# Fitting a nanobody to a MobA-like NTP transferase domain-containing protein

How can a binder cover a greasy patch while accommodating the charges around it? This site on a MobA-like NTP transferase domain-containing protein combines a hydrophobic strand with glutamate-bearing helices and a partly polar loop. All structures and binding effects described here are computed, not measured.

Target sequence: MGGRRRGGPRAHHPRLPFLPPGPARDCSHEAPVTAEAAGVLLAGGPSDALGEPVQLVDVGGRPLLERVVERLAWLDPLVVVLGWRAEEILEATDLSGAVVIINYDWEEGIGSSMRTGLDHLSRERIHRPALVTLANLPAIGEEHVRPLLAAHAGGVTLPVYRYDAGYPLLLDRSQWDRFMSRGLDPLDIALAHPEWVTEVRGDEHAPRRIRVPTDIEEALPRFGAA

Starting nanobody: QVQLVETGGGLVQAGGSLRLSCAASGSTSSIESYGWFRQAPGKEREFVATILVIIGKPYYADSVKGRFTISRDNGKNMVYLQMHSLKPEDTAIYYCAASNVIFSRGPRGYDYWGQGTQVTVSS

Predicted structure:
């Protein structure tokens, strides 16, 4: 099966129109953008050192996870994988721009959440590449993803920041089984197999992960674009 | 496998009320959400409402918020859509759906579907 799901199927797997996010659209961007990637947002891990669920960190009166989902809503589908304290997070958020799944095996580590997200995409017969990122990397957005899409050559595509490789990862459909079967941190899997990887180099520092309270201010993107 | 059977559709005048029911049977223990979708002639199937099994939290499409209520009878595997203040634009085939995912507004997020029940709202 060549993975060519087209508009016009009956209701089983409709191609949903996806408009790019952002308030500053002009006439040169009026046409709807056909989705170029699916997304897997790994949001199932604990944040004990932070003292609160990172997903619920307040950003302008709203939970961080809602902001991250909005920032990534141009991915189709966007799959959010919850785990640790999922009921509390679900109660406190509206994630209507995404497909939401609970990974009940979240204690096995982030690789189990990766497997959960990719397995869903596989069952839905998604053939577009999967962009994988983390809820504790709220600065990741379209500007980080577009260069990966441009460089994508059927393997794993990832950024190399000023000093280190990092997220997000762009995984061709052919790579998903490799990441599902290993159960490890997806970035570690990719770095152990450089023969799979296309690197996109830049000069910027890696976006900050939110691990402790002092990270929050520095890790947040400028929501509400200028 | 999960089977969903809708009942309660029919003809009703504008401003009227109708209650749809969905009986779920089979291997329902893995179901994380139930939803209602509708499809009007010449239009795509659209989200109406969903209810999360784990916490009972409902979500609604903006077009039905305040007029429709989704609910679930916990021991009976029944899902309901209570519709009030019906309008001609609510005319559609209404589908019950079930999913192994917590939440989706799109039909691709739902694994099991009923056969649908017609709701017709006359002016």
């Amino acid at each position: 099966m060549g993975g060519r799901r087209r508009g016009g199927p009956r209701a089983h797997h409709p191609r949903l129109p996806f408009l790019p996010p952002g308030p500053a659209r002009d006439c040169s961007h009026e046409a709807p953008v056909t989705a170029e990637a699916a997304g897997v947002l790994l949001a199932g891990g604990p944040s004990d050192a932070l003292g609160e669920p990172v997903q619920l960190v307040d950003v302008g009166g709203r939970p961080l996870l809602e902001r991250v989902v909005e920032r990534l809503a141009w991915l189709d589908p966007l799959v959010v994988v919850l785990g640790w304290r999922a009921e509390e997070i679900l109660e406190a958020t509206d994630l209507s721009g995404a497909v939401v799944i609970i990974n009940y095996d979240w204690e096995e580590g982030i690789g189990s959440s990766m497997r959960t997200g990719l397995d869903h995409l596989s069952r839905e017969r998604i053939h577009r590449p999967a962009l994988v990122t983390l809820a504790n990397l709220p600065a990741i957005g379209e500007e980080h993803v577009r260069p990966l899409l441009a460089a994508h050559a059927g393997g794993v595509t990832l950024p190399v920041y000023r000093y280190d490789a990092g997220y997000p990862l762009l995984l061709d459909r052919s790579q998903w089984d490799r990441f599902m079967s290993r159960g490890l941190d997806p970035l570690d899997i990719a770095l152990a197999h450089p023969e799979w990887v296309t690197e996109v180099r830049g000069d910027e520092h890696a976006p900050r992960r939110i691990r402790v309270p002092t990270d929050i201010e520095e890790a947040l993107p400028r929501f509400g674009a200028a | 496998q999960v089977q969903l059977v809708e009942t309660g559709g029919g003809l009703v005048q504008a401003g009227g009320s109708l209650r749809l029911s969905c009986a779920a049977s089979g291997s329902t223990s893995s179901i994380e959400s139930y939803g209602w979708f509708r499809q009007a002639p010449g239009k795509e199937r659209e989200f109406v409402a969903t209810i999360l099994v784990i916490i009972g939290k409902p979500y609604y499409a903006d077009s039905v918020k305040g007029r429709f209520t989704i609910s679930r009878d916990n021991g009976k595997n029944m899902v309901y859509l209570q519709m009030h203040s019906l309008k001609p634009e609510d005319t559609a085939i209404y589908y019950c759906a079930a999913s192994n995912v917590i939440f989706s507004r799109g039909p691709r997020g739902y694994d099991y579907w009923g056969q649908g029940t017609q709701v017709t709202v006359s002016s």

Residues are numbered sequentially along each chain, without antibody numbering. Initially, the nanobody's CDR3 loop lies against target residues Val99 to Ile102, CDR2 meets the stretch from Glu87 to Asp94, and CDR1 reaches target Tyr104. Each mutant is made from, and compared with, the best design so far.

## R105W

What happens when tryptophan replaces this CDR3 arginine? Predicted binding is weaker. Arg105 rests against target Ser96, which the tryptophan only grazes. The nanobody also shifts, and its Glu32 stops packing against target Tyr104, suggesting that the rigid ring fits poorly.

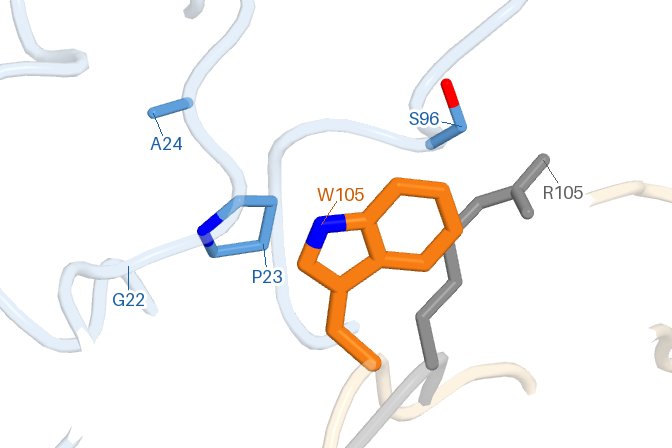
R105W near target Pro23, Ala24 and Ser96, with the old side chain gray, the new one orange and target residues blue. Only one of the repeated predictions is pictured each time, with dashes for its possible hydrogen bonds; some don't hold up in repeat predictions, and the text doesn't count them.

## Y59F and I102F

How do two phenylalanines fare? The calculation strongly disfavors them. Binder Tyr59 had touched target Asp94, while binder Ile102 nestled among target Leu90, Val100 and Ile102. Now no reliable arrangement emerges. Either the lost hydroxyl or the extra bulk at 102 could be responsible.

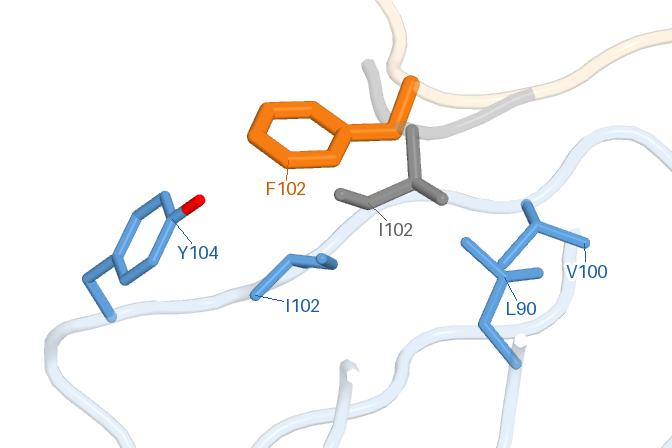
I102F beside target Leu90, Val100, Ile102 and Tyr104.

## F103M

What does exchanging a ring for methionine do? The modelled interface improves, and F103M is carried forward. Met103 keeps the contacts with target Leu95, Ser96 and Val100, including the backbone hydrogen bond to Val100. The pose adjusts, and binder Asp111 no longer sits near the similarly charged target Glu124. A more flexible fit or reduced repulsion may explain the gain.

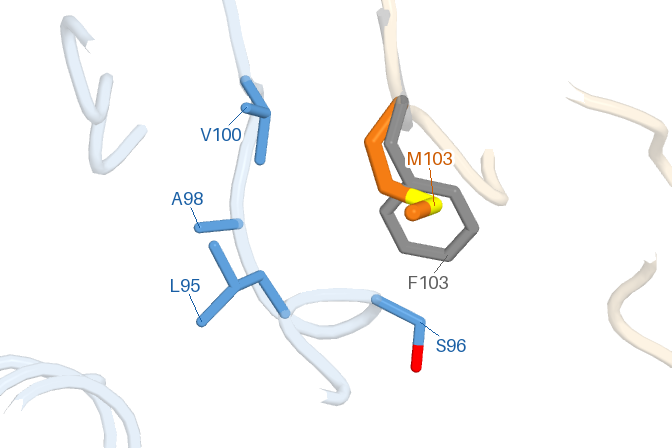
F103M among target Leu95, Ser96, Ala98 and Val100.

## I102G

Can glycine serve at binder position 102? The modelled interaction gets much weaker, with no dependable pose. Glycine removes the side chain that met target Leu90, Val100 and Ile102, and probably loosens the backbone that paired with Val100.

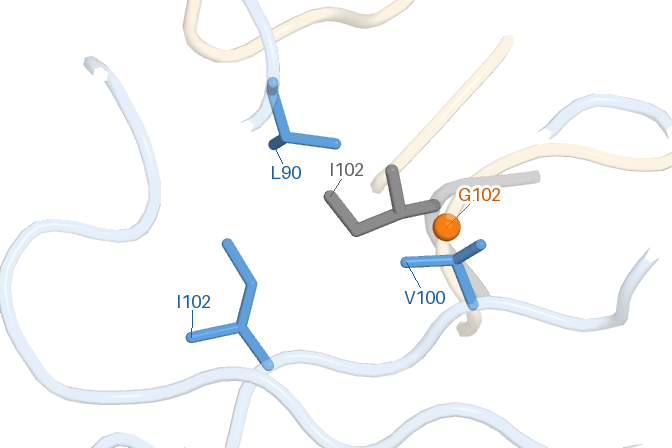
I102G laid onto the earlier pose, with target Leu90, Val100 and Ile102.

## E32D

Does the length of this CDR1 acid matter? Shortening it is expected to reduce affinity. Glu32 packs against and hydrogen-bonds to target Tyr104, whereas aspartate, apparently too short, finds no lasting partner. The altered pose also returns binder Asp111 to the vicinity of target Glu124.

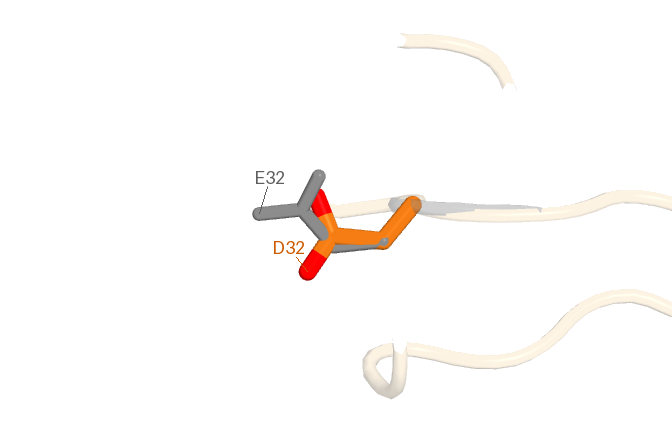
E32D, with the old binder laid onto the new pose.

## E32F and I54H

What if CDR1 and CDR2 each gain a ring? The modelled interface deteriorates sharply. Position 32 leaves target Tyr104 for Leu90 and Ile102, and His54 adds a hydrogen bond to its existing neighbor, target Glu87. Other contacts form as the nanobody moves, but binder Ile102 loses its packing against target Leu90 and its backbone bond to Val100. Such losses may outweigh the additions.

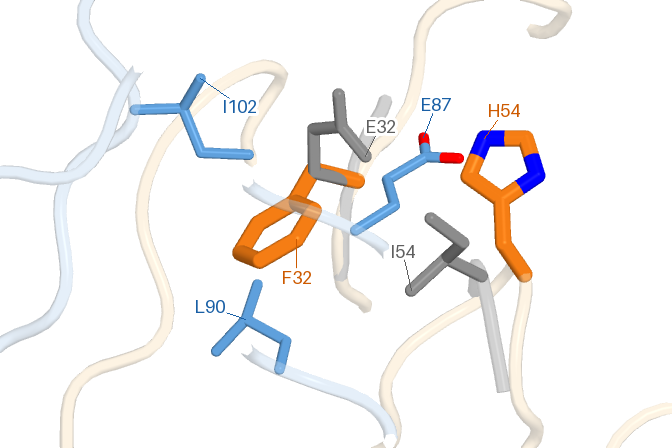
I54H and E32F near target Glu87, Leu90 and Ile102, with the old binder laid onto the new pose.

## K57N

Can asparagine stand in for this CDR2 lysine? Predicted binding is far weaker, and the nanobody's placement becomes uncertain. Lys57 donates hydrogen bonds to the backbone of target Leu90, Glu91 and Thr93, where a helix ends. Short, neutral asparagine probably cannot gather those carbonyl oxygens as lysine does.

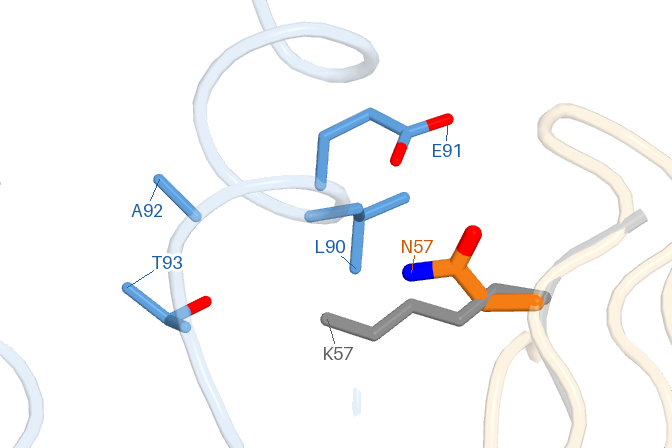
K57N laid onto the earlier pose, with target Leu90, Glu91 and Thr93.

## Y59D

How does an acid do at binder position 59? It is heavily disfavored by the calculation. Tyr59 now bonds to the backbone of target Thr93 and lies against Asp94. Aspartate holds neither contact and may be repelled by Asp94. In the shifted pose, binder Met103 loses target Ser96, and binder Asp111 again approaches target Glu124.

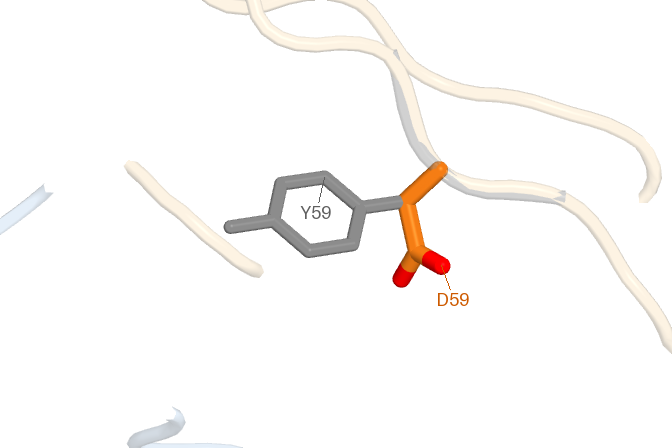
Y59D, with the old binder laid onto the new pose.

## I54F and S104N

What comes of enlarging these two side chains? The modelled interaction gets weaker. Phe54 keeps target Glu87 and adds target Ile102, while position 104 trades a glancing contact with target Ala98 for one with Val99. These contacts do not explain the decline.

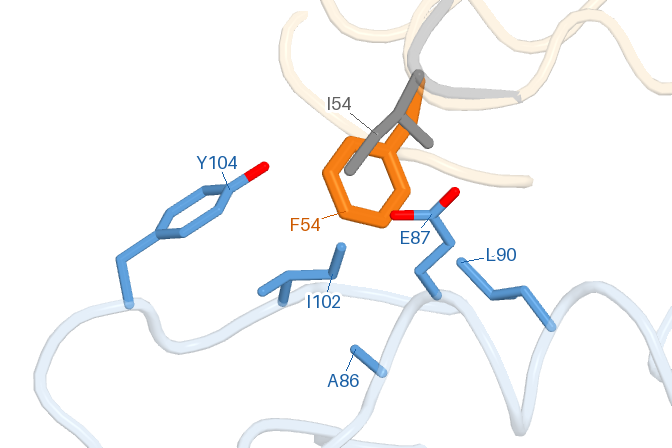
I54F near target Glu87, Leu90 and Ile102, with the old binder laid onto the new pose.

## V101L and D111Q

What about a longer hydrophobe and one less charge in CDR3? The pair is expected to enhance affinity, and both mutations are kept. Leu101 retains target Ile101 and also reaches His120. Position 111 has no stable contact before or after, though glutamine might avoid occasional repulsion from target Glu124. Their contributions cannot be separated.

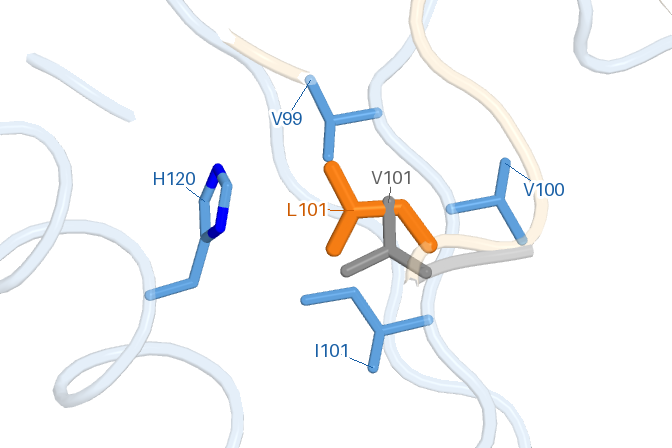
V101L near target Val99, Ile101 and His120, with the old binder laid onto the new pose.

## Y59E and I102V

How do glutamate at 59 and valine at 102 work together? Predicted binding is much weaker, and no trustworthy pose results. Binder Tyr59 had engaged target Thr93, Asp94 and Ser96, and binder Ile102 the hydrophobic cluster around target Val100. Repulsion from Asp94, a less completely filled cluster, or both could account for this.

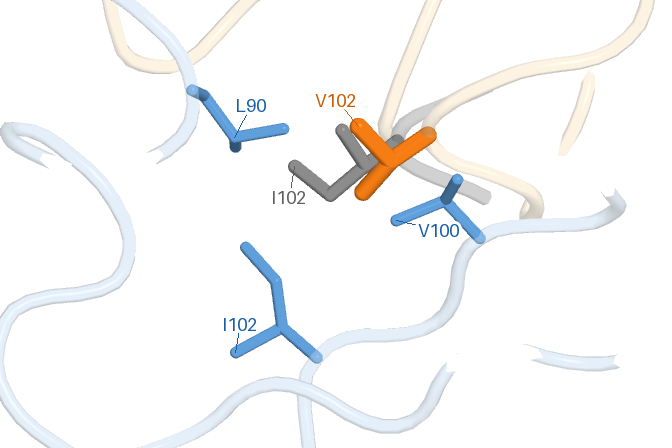
I102V beside target Leu90, Val100 and Ile102.

## R105Q

What does a neutral amide do at binder position 105? The modelled interaction gets stronger, so R105Q joins the best design so far. Arginine had hydrogen-bonded to target Ser96; glutamine still lies against that serine but bonds to the backbone of Gly97.

As the pose changes, binder Tyr59 gains packing and a backbone hydrogen bond with target Leu95, and binder Ile102 reaches target Ile101. These gains may offset two losses: binder Glu32's hydrogen bond to target Tyr104 and binder Met103's contact with target Ser96.

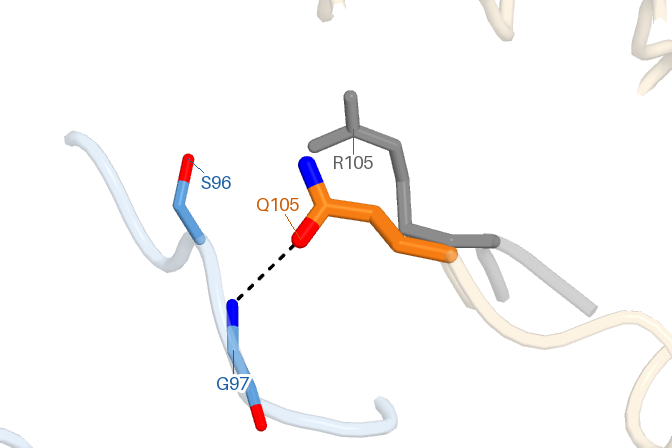
R105Q beside target Ser96 and Gly97.

## M103D

Does aspartate suit binder position 103? The modelled interface deteriorates severely, leaving no credible pose. Met103 lies against target Leu95 and Val100, where a carboxylate would probably have to shed water without finding a compensating partner.

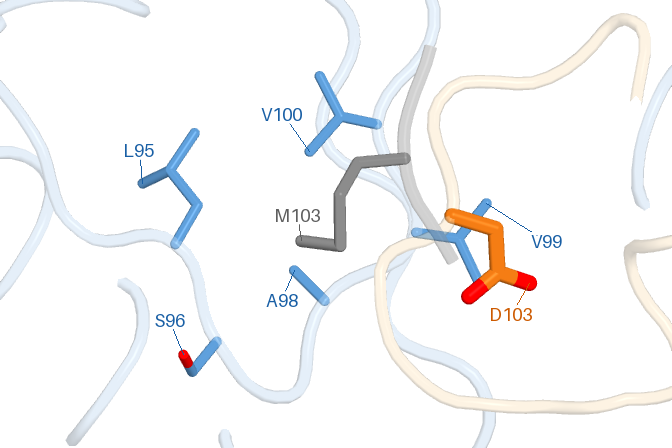
M103D laid onto the earlier pose, with target Leu95, Ser96 and Val100.

## L52Y and I54M

What follows from placing tyrosine and methionine in CDR2? They are expected to reduce affinity greatly. Leu52 only brushed target Leu90; Tyr52 packs against it and hydrogen-bonds to target Glu87, which position 54 now scarcely reaches. Binder Glu32 and Met103 gain contacts as the nanobody moves, but Tyr59 loses its hold on target Asp94 and Leu95, possibly the costlier change.

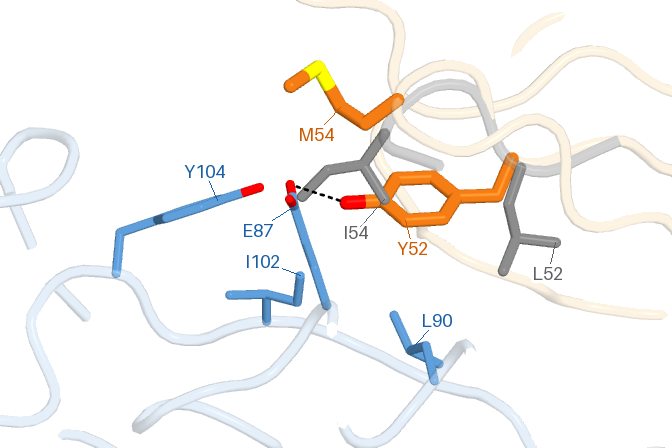
L52Y and I54M near target Glu87, Leu90, Ile102 and Tyr104.

## E32I and S104P

How does the design respond to isoleucine at 32 and proline at 104? The calculation strongly disfavors the pair and cannot place the nanobody reliably. Glu32 only skimmed target Tyr104, and binder Ser104 hardly met target Ala98 and Val99, so lost contacts explain little. Proline might distort the neighboring backbone pairing, but its effect is not isolated.

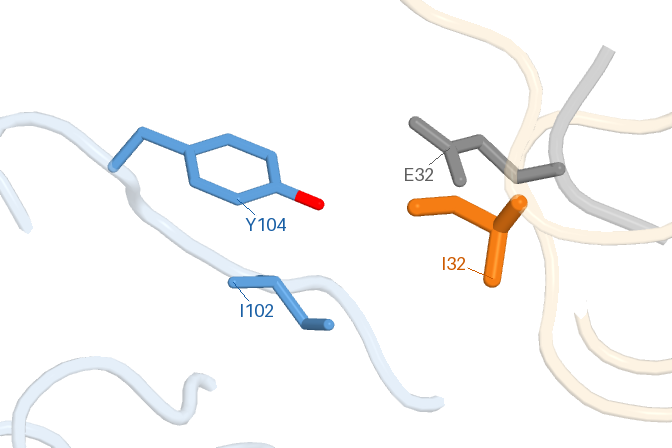
E32I near target Ile102 and Tyr104.

## What this target wants from a binder

The best design overall carries V101L, F103M, R105Q and D111Q. Its interface is confidently modelled, and its predicted binding is far stronger than the starting nanobody's.

Final nanobody: QVQLVETGGGLVQAGGSLRLSCAASGSTSSIESYGWFRQAPGKEREFVATILVIIGKPYYADSVKGRFTISRDNGKNMVYLQMHSLKPEDTAIYYCAASNLIMSQGPRGYQYWGQGTQVTVSS

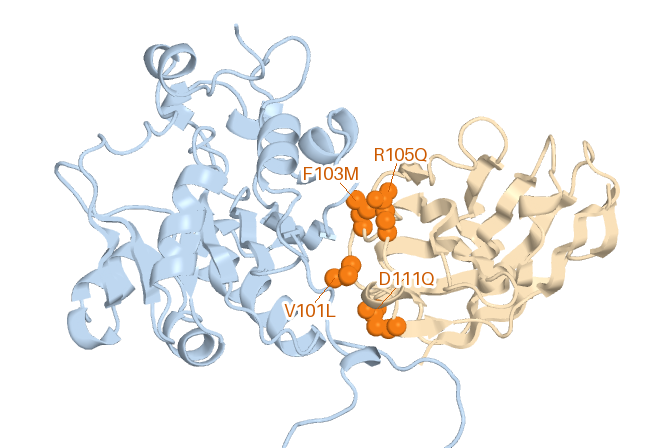
The final complex, with the target pale blue, the binder pale orange and the changed side chains as orange spheres.

The predictions favor a hydrophobic CDR3 segment whose backbone pairs with target Val100. Binder Ile102 and Met103 cover the surrounding nonpolar side chains, while Leu101, favored together with neutral Gln111, extends to target His120. At binder position 105, glutamine is preferred to arginine or tryptophan.

In CDR2, the favored design keeps Ile54 and Ile55 against the target helix, the long, positive Lys57 at its end, and the aromatic, hydrogen-bonding Tyr59 along the adjoining loop.

The calculations argue against glycine at binder position 102, aspartate at 32, 59 or 103, and asparagine at 57. They also suggest avoiding added rings when the new contacts come at the expense of the strand pairing or Tyr59's grip on the loop.